# Mutating a minibinder against bacterial dUTPase

The target is a bacterial deoxyuridine 5'-triphosphate nucleotidohydrolase (dUTPase).

Target sequence: MSTLRLLRLPHAEGLALPAYETAGSAGLDLRAAVAEDAPLTLEPGARALVPTGLQIALDPGWEAQVRPRSGLALKHGVTCLNTPGTIDSDYRGEVGVILVNLGQAPFVIRRGERIAQMVVAAVAQATVVEVQTLDETARGAGGFGSTGR

Starting binder: RFSEDDEMEYYMDLFQAMRRGEASRREARRFVRWLERRLGDEEAPFLAEEVMRQYEEALAANQ

Here is the predicted structure of the unmutated complex.
Amino acid sequence: MSTLRLLRLPHAEGLALPAYETAGSAGLDLRAAVAEDAPLTLEPGARALVPTGLQIALDPGWEAQVRPRSGLALKHGVTCLNTPGTIDSDYRGEVGVILVNLGQAPFVIRRGERIAQMVVAAVAQATVVEVQTLDETARGAGGFGSTGR
Amino acid sequence: RFSEDDEMEYYMDLFQAMRRGEASRREARRFVRWLERRLGDEEAPFLAEEVMRQYEEALAANQ
Repeated sequence: MSTLRLLRLPHAEGLALPAYETAGSAGLDLRAAVAEDAPLTLEPGARALVPTGLQIALDPGWEAQVRPRSGLALKHGVTCLNTPGTIDSDYRGEVGVILVNLGQAPFVIRRGERIAQMVVAAVAQATVVEVQTLDETARGAGGFGSTGR
Repeated sequence: RFSEDDEMEYYMDLFQAMRRGEASRREARRFVRWLERRLGDEEAPFLAEEVMRQYEEALAANQ
């Protein structure tokens, strides 16, 4: 089990911390840390980087992934397009969410809006070894019966 | 060579052209494949289908 350490930046003061919605949830909700009197309107076809007001620290061997909330996609056509969505264990910048509106109506992002989820997952580094051949497998033998070229 | 901001800008401009019915079908498929590479398995089918439906409607509206 990993510990996720969170640092709240000033613009996130008063927001609920990320939490799992249920015991079976794969991800933590991330909330928009925009000012209460300055919501972001995301017009159809527009994108915006939405701050979460959080920095994180993960144990080595763990990563965080920013993923869309399916409810936003289904109801509003709004999703997140973070590239590649991976937060390495030693990243200390603010967690940000790139939202895009692929729907047909404006979407207003208000302070505290749940805009993405963050999934914490174990990740292994492999030892890289160059080889000259690879073992055959039942799948591999079946996949390479073509004429080639 | 594109930075991530340049790539995003290109595809968002392409989406705006699709919304106006001014993108080719080849361009629309290019956008959808770019979108699918960035999405998870849960929402990719829904959004791809929705984007293509909007595009087809926009094409029809330009006739």

All structures and effects on binding are computed from a model of the interface, not measured.

## L39S and E43V

Q: The binder's Leu39 rests on target Thr79, and its Glu43 on target Pro68. Does predicted binding get better or worse with L39S and E43V?

A: Most likely neither, so the starting design stays. Ser39 has no steady contact, while Val43 meets target Ser70 and Ala73. A loss and a gain may cancel.

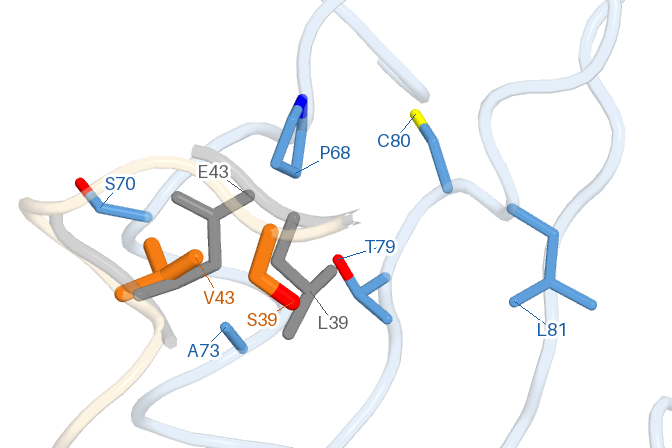
L39S and E43V near target Pro68 and Thr79, with old side chains gray, new ones orange and target residues blue. Dashes in these pictures mark polar contacts in a single prediction; the text follows the consensus of the predictions, so the two can differ.

## M12A and E43K

Q: Binder Met12, in helix 1, touches target Val100, and binder Glu43 touches target Pro68. How would M12A with E43K fare?

A: Far worse, by prediction. The mutant cannot be placed confidently. Lost hydrophobic packing or the charge reversal could be responsible.

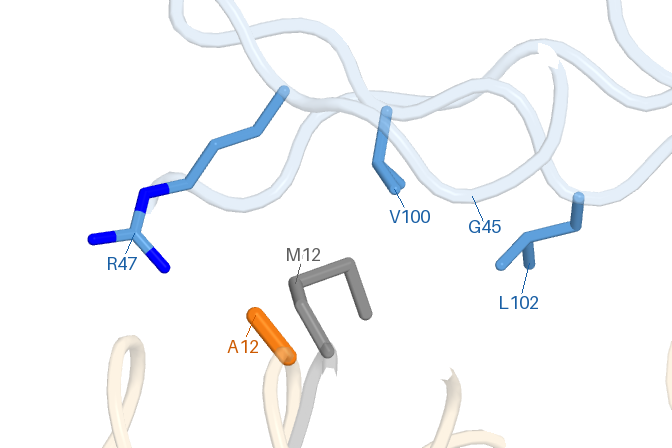
M12A near target Val100 and Leu102.

## L39F and E42K

Q: In a binder loop, Leu39 contacts target Thr79 and Glu42 grazes target Ser70. Is binding better after L39F and E42K?

A: No, it is predicted to be worse. Phe39 adds target Leu81 and Lys42 stays peripheral, but binder Met8, Leu35 and Arg38 lose contacts. The bulky ring may displace its neighbours.

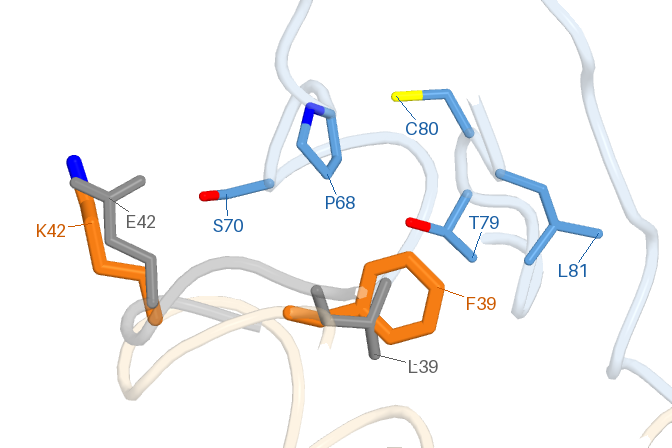
L39F and E42K near target Ser70, Thr79 and Leu81.

## E4F and F46V

Q: Binder Glu4 lies against target Thr83, and binder Phe46 against target Leu74. Is E4F with F46V an improvement?

A: Yes, a predicted improvement, and both mutations carry forward. Phe4 settles against target Arg47, Ala48, Leu49 and Ile98, while Val46 keeps Leu74. Covering this largely nonpolar patch plausibly helps, though neither mutation is tested alone.

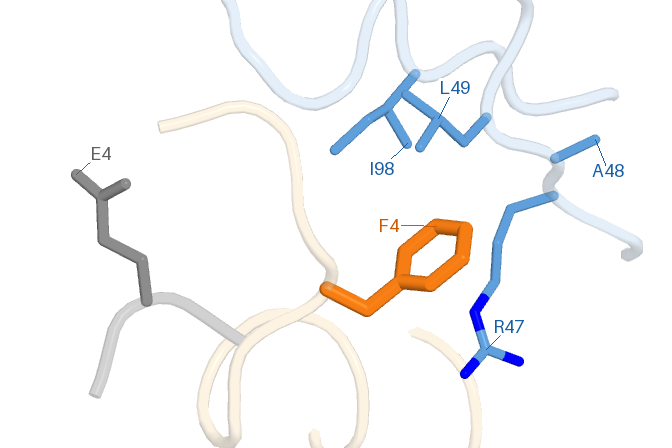
E4F near target Leu49 and Ile98, with the old binder laid onto the new pose.

## E43L and E50M

Q: In binder helix 3, Glu43 now touches target Ser70 and Ala73, while Glu50 skims target Leu102 and Gln104. Does binding weaken or improve in the mutant with E43L and E50M?

A: It is predicted to improve, and both mutations are kept. Leu43 adds target Pro68 and Leu74, and Met50 reaches target Gly77. Nonpolar side chains probably suit this surface better than carboxylates, which are costly to bury.

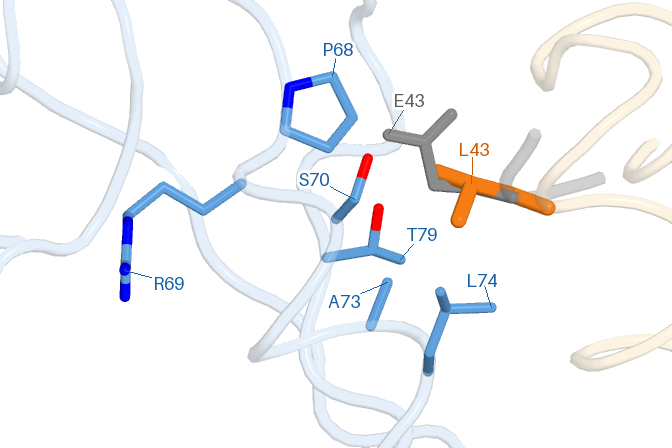
E43L near target Pro68, Ala73 and Leu74.

## R38L and E42T

Q: Binder Arg38 hydrogen-bonds to the backbone of target Leu81, and binder Glu42 to target Ser70. How would R38L with E42T fare?

A: It is expected to fare worse than the best design so far. Leu38 touches target Leu81 and Thr83, while Thr42 has no steady partner. Both hydrogen bonds vanish, which may explain the decline.

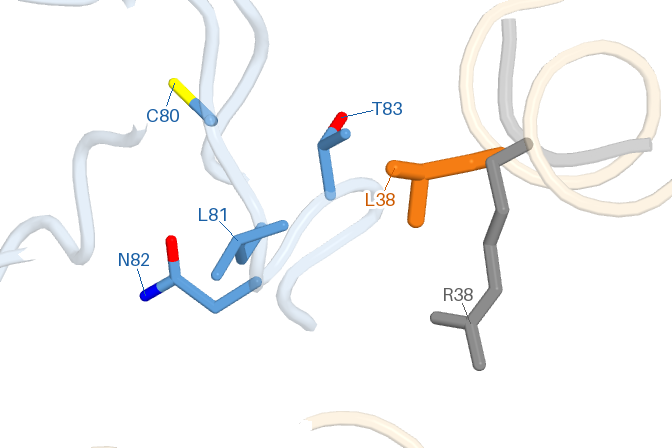
R38L near target Leu81 and Thr83.

## M50F and Q54H

Q: Binder Met50 touches target Gly77, and binder Gln54 hydrogen-bonds to the target backbone at Leu102 and Gly103. Is binding better after M50F and Q54H?

A: No, it is modelled as worse. Phe50 adds target His76 and Gly103, but His54 trades the backbone bonds for one to target Gln104, perhaps a poor exchange.

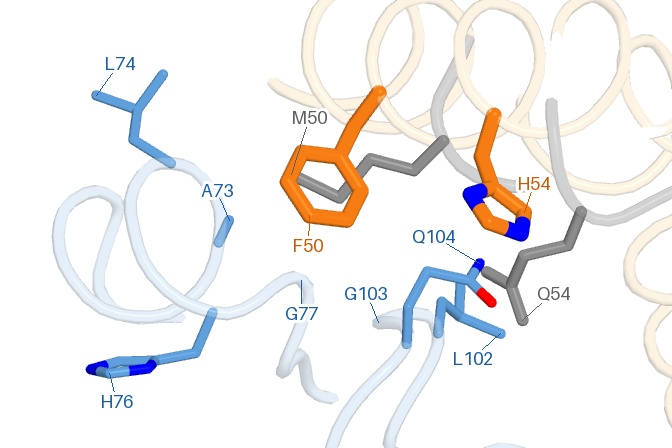
M50F and Q54H near target His76, Gly77 and Gln104.

## R19Q and L47Y

Q: Binder Arg19 meets target Pro44, and binder Leu47 sits on target Ala73, Gly77 and Thr79. Is R19Q with L47Y an improvement?

A: No, a large predicted step backward. Tyr47 gains hydrogen bonds to the target backbone at Val78 and Thr79, but Gln19 leaves Pro44 and binder Phe2 loses most of its packing. Accommodating tyrosine may shift the binder.

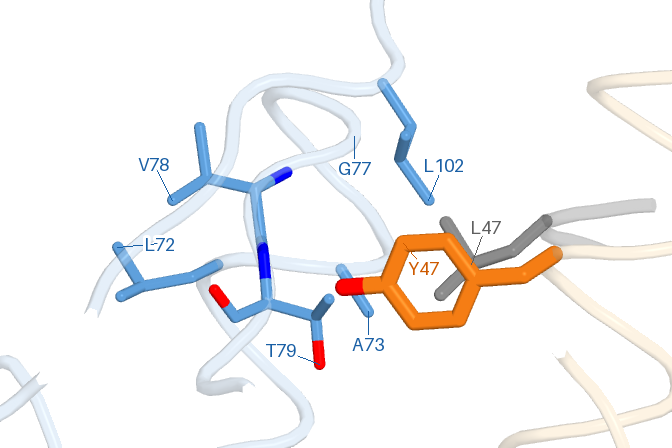
L47Y near target Gly77, Val78 and Thr79.

## F15M and Q54E

Q: Binder Phe15 covers target Gly45 and Leu102, while binder Gln54 bonds to the target backbone. Do F15M and Q54E help or hurt?

A: They are predicted to hurt greatly. Met15 keeps the same partners, but Glu54 loses the backbone bonds, probably because glutamate lacks glutamine's hydrogen-bond donor. Losing the ring may add to the cost.

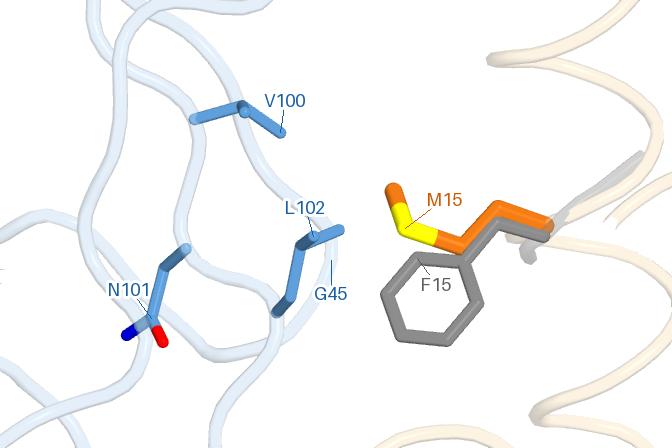
F15M near target Gly45 and Leu102.

## F2Q and L43E

Q: Binder Phe2 touches target Ile87, Tyr91, Val95 and Gly96, and binder Leu43 spans target Pro68, Ser70, Ala73 and Leu74. How would F2Q with L43E fare?

A: Worse, the prediction suggests. Gln2 only brushes target Leu49, and Glu43 gives up Pro68 and Leu74. Reduced hydrophobic contact with those two residues is a plausible cause.

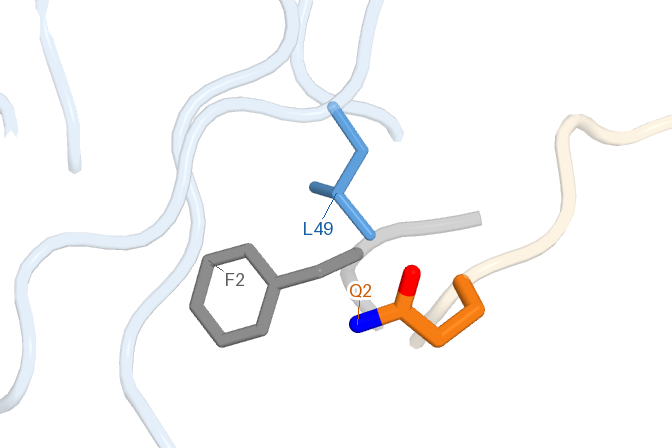
F2Q near target Leu49, with the old binder laid onto the new pose.

## R1E and Q54E

Q: Binder Arg1 forms a salt bridge with target Asp88, and binder Gln54 bonds to target Leu102 and Gly103. Is binding better after R1E and Q54E?

A: No, it is expected to be worse. The bridge and backbone bonds disappear, although Glu54 still touches target Gln104. Either loss could matter.

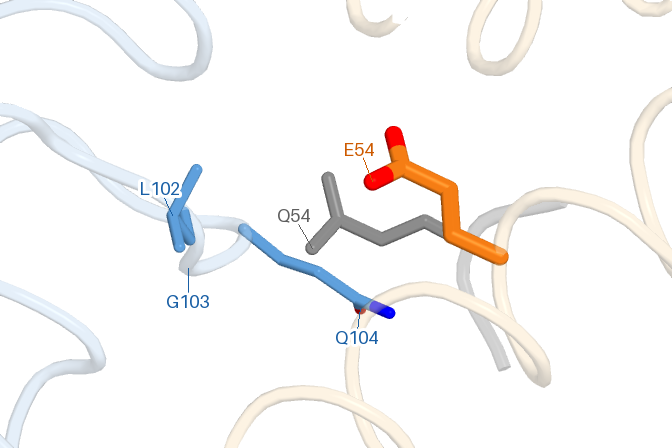
Q54E near target Leu102, Gly103 and Gln104.

## R38Q and L43E

Q: Binder Arg38 bonds to target Leu81, and binder Leu43 covers the patch around target Ala73. Is R38Q with L43E an improvement?

A: No, a predicted step backward. Gln38 touches Leu81 without the hydrogen bond, and Glu43 retains only Ala73. This again hints that position 43 prefers a nonpolar residue.

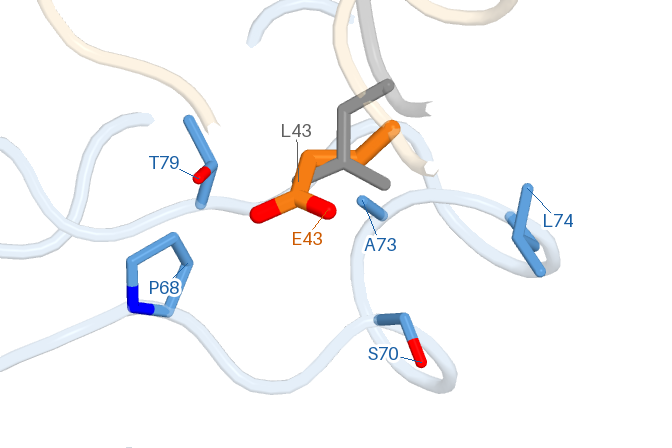
L43E near target Pro68, Ala73 and Leu74.

## F15Y and R19L

Q: In binder helix 1, Phe15 contacts target Gly45 and Leu102, and Arg19 contacts target Pro44. Does binding get better or worse with F15Y and R19L?

A: Far worse, by prediction. Both positions keep their partners, and Tyr15 even adds a hydrogen bond to the Leu102 backbone. These contacts do not explain the drop.

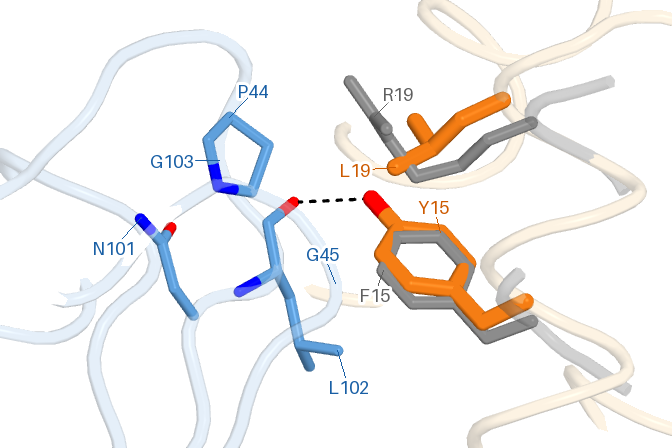
F15Y and R19L near target Pro44, Gly45 and Leu102.

## F2K and R29Q

Q: Binder Phe2 lies on the patch around target Tyr91, while binder Arg29 has no steady contact. How would F2K with R29Q fare?

A: It is modelled as on par with the best design so far, which stays. Neither new residue holds the target. Phe2 therefore seems dispensable, pointing to L43E as the likelier cost in the earlier F2Q mutant.

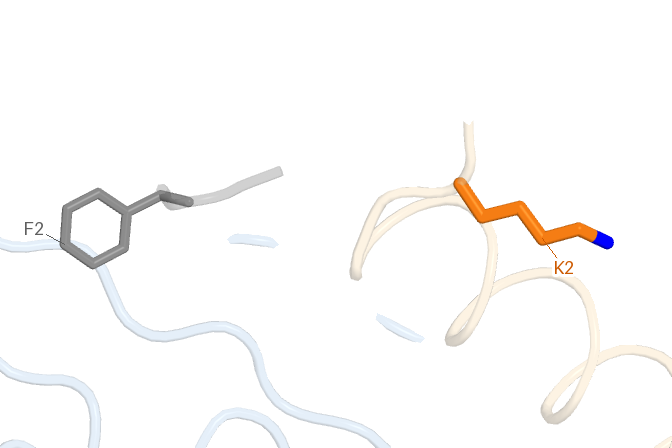
F2K, with the old binder laid onto the new pose and no target residue close enough to draw.

## Q16R and W34Y

Q: Binder Gln16 hydrogen-bonds to the backbone of target Gly45, and Trp34, in binder helix 2, touches target Leu81. Is binding better after Q16R and W34Y?

A: Yes, it is predicted to be better, and both carry forward. Arg16 keeps the bond, while Tyr34 hardly reaches Leu81. The benefit may be indirect: binder Glu9 gains a salt bridge to target Arg47, and binder Met8 gains target Arg47 and Ile98.

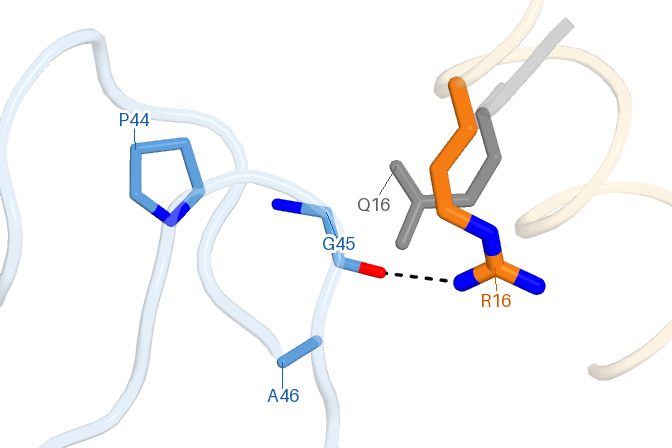
Q16R near target Pro44, Gly45 and Ala46.

## R16L and L35M

Q: Binder Arg16 bonds to target Gly45, and binder Leu35 grazes target Leu81 and Leu102. Is R16L with L35M an improvement?

A: No, a predicted setback. Met35 packs against Leu102, but Leu16 touches Gly45 without bonding, and binder Met8 loses contacts. Those losses probably outweigh the gain.

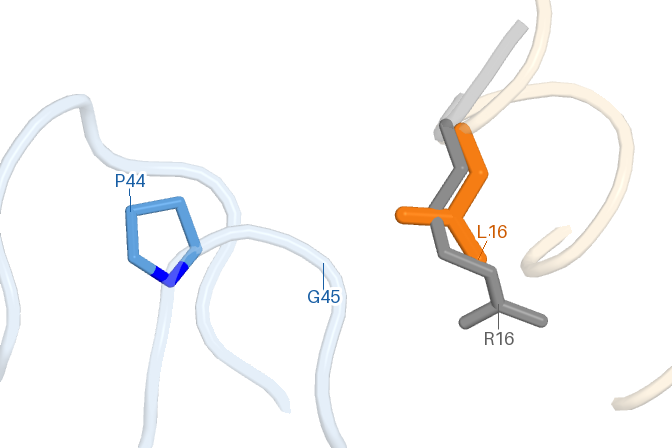
R16L near target Pro44 and Gly45.

## F4I and F15V

Q: Binder Phe4 covers the patch around target Leu49, and binder Phe15 covers target Gly45 and Leu102. Do F4I and F15V help or hurt?

A: They are expected to hurt greatly, and no reliable bound arrangement emerges. Smaller, branched side chains may be unable to replace one or both rings.

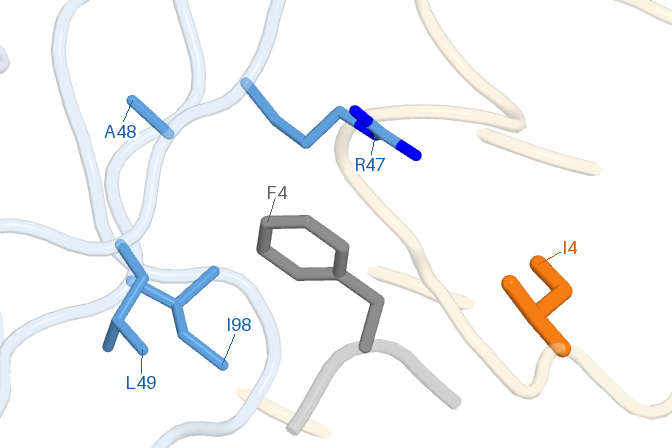
F4I near target Leu49 and Ile98, with the mutant laid onto the earlier design's pose.

## R19H and L47P

Q: Binder Arg19 touches target Pro44, and binder Leu47 touches target Ala73, Gly77 and Thr79. How would R19H with L47P fare?

A: It is predicted to fare far worse. His19 moves to target Gln104, and Pro47 only skims target Leu102. Besides losing that packing, proline may distort helix 3.

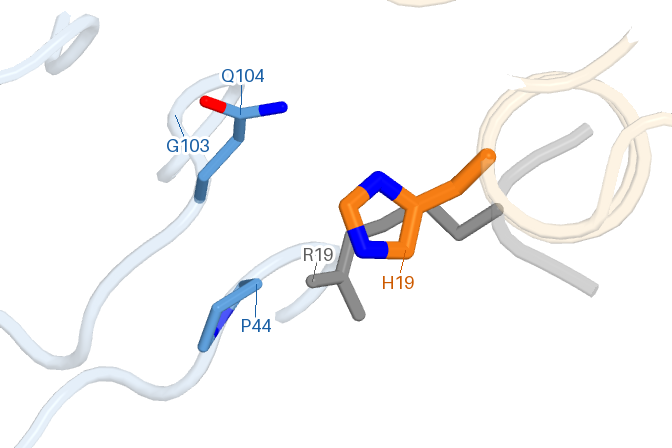
R19H near target Pro44 and Gln104.

## What this target wants

The best design overall carries E4F, Q16R, W34Y, E43L, F46V and E50M. Its interface is confidently modelled, and it is predicted to bind far better than the start.

Final binder: RFSFDDEMEYYMDLFRAMRRGEASRREARRFVRYLERRLGDELAPVLAEMVMRQYEEALAANQ

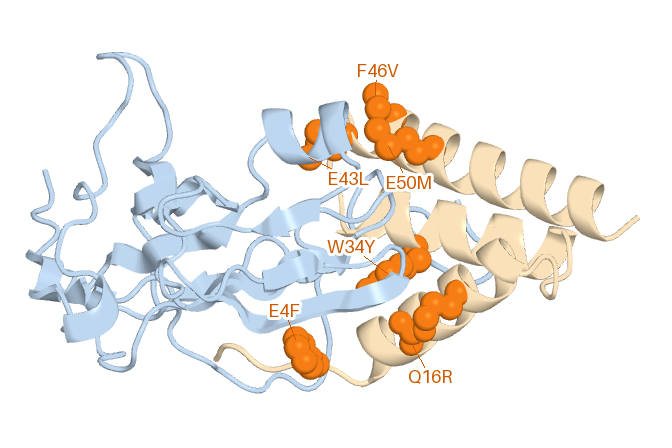
The final complex, with the target pale blue, the binder pale orange and mutated side chains as orange spheres.

The predictions favor broad nonpolar coverage: binder Phe4 on target Leu49 and Ile98, binder Met12 and Phe15 around target Gly45 and Leu102, and binder Leu43, Leu47 and Met50 along the target's Pro68 to Thr79 stretch. They also favor hydrogen-bond donors facing the target backbone, with binder Arg16, Arg38 and Gln54 reaching Gly45, Leu81 and Leu102, respectively.

Because the mutations come in pairs, individual roles remain inferences. Still, the predictions favor keeping binder Phe15 and Arg19, and avoiding glutamate at 43 or 54, alanine at 12, and tyrosine or proline at 47.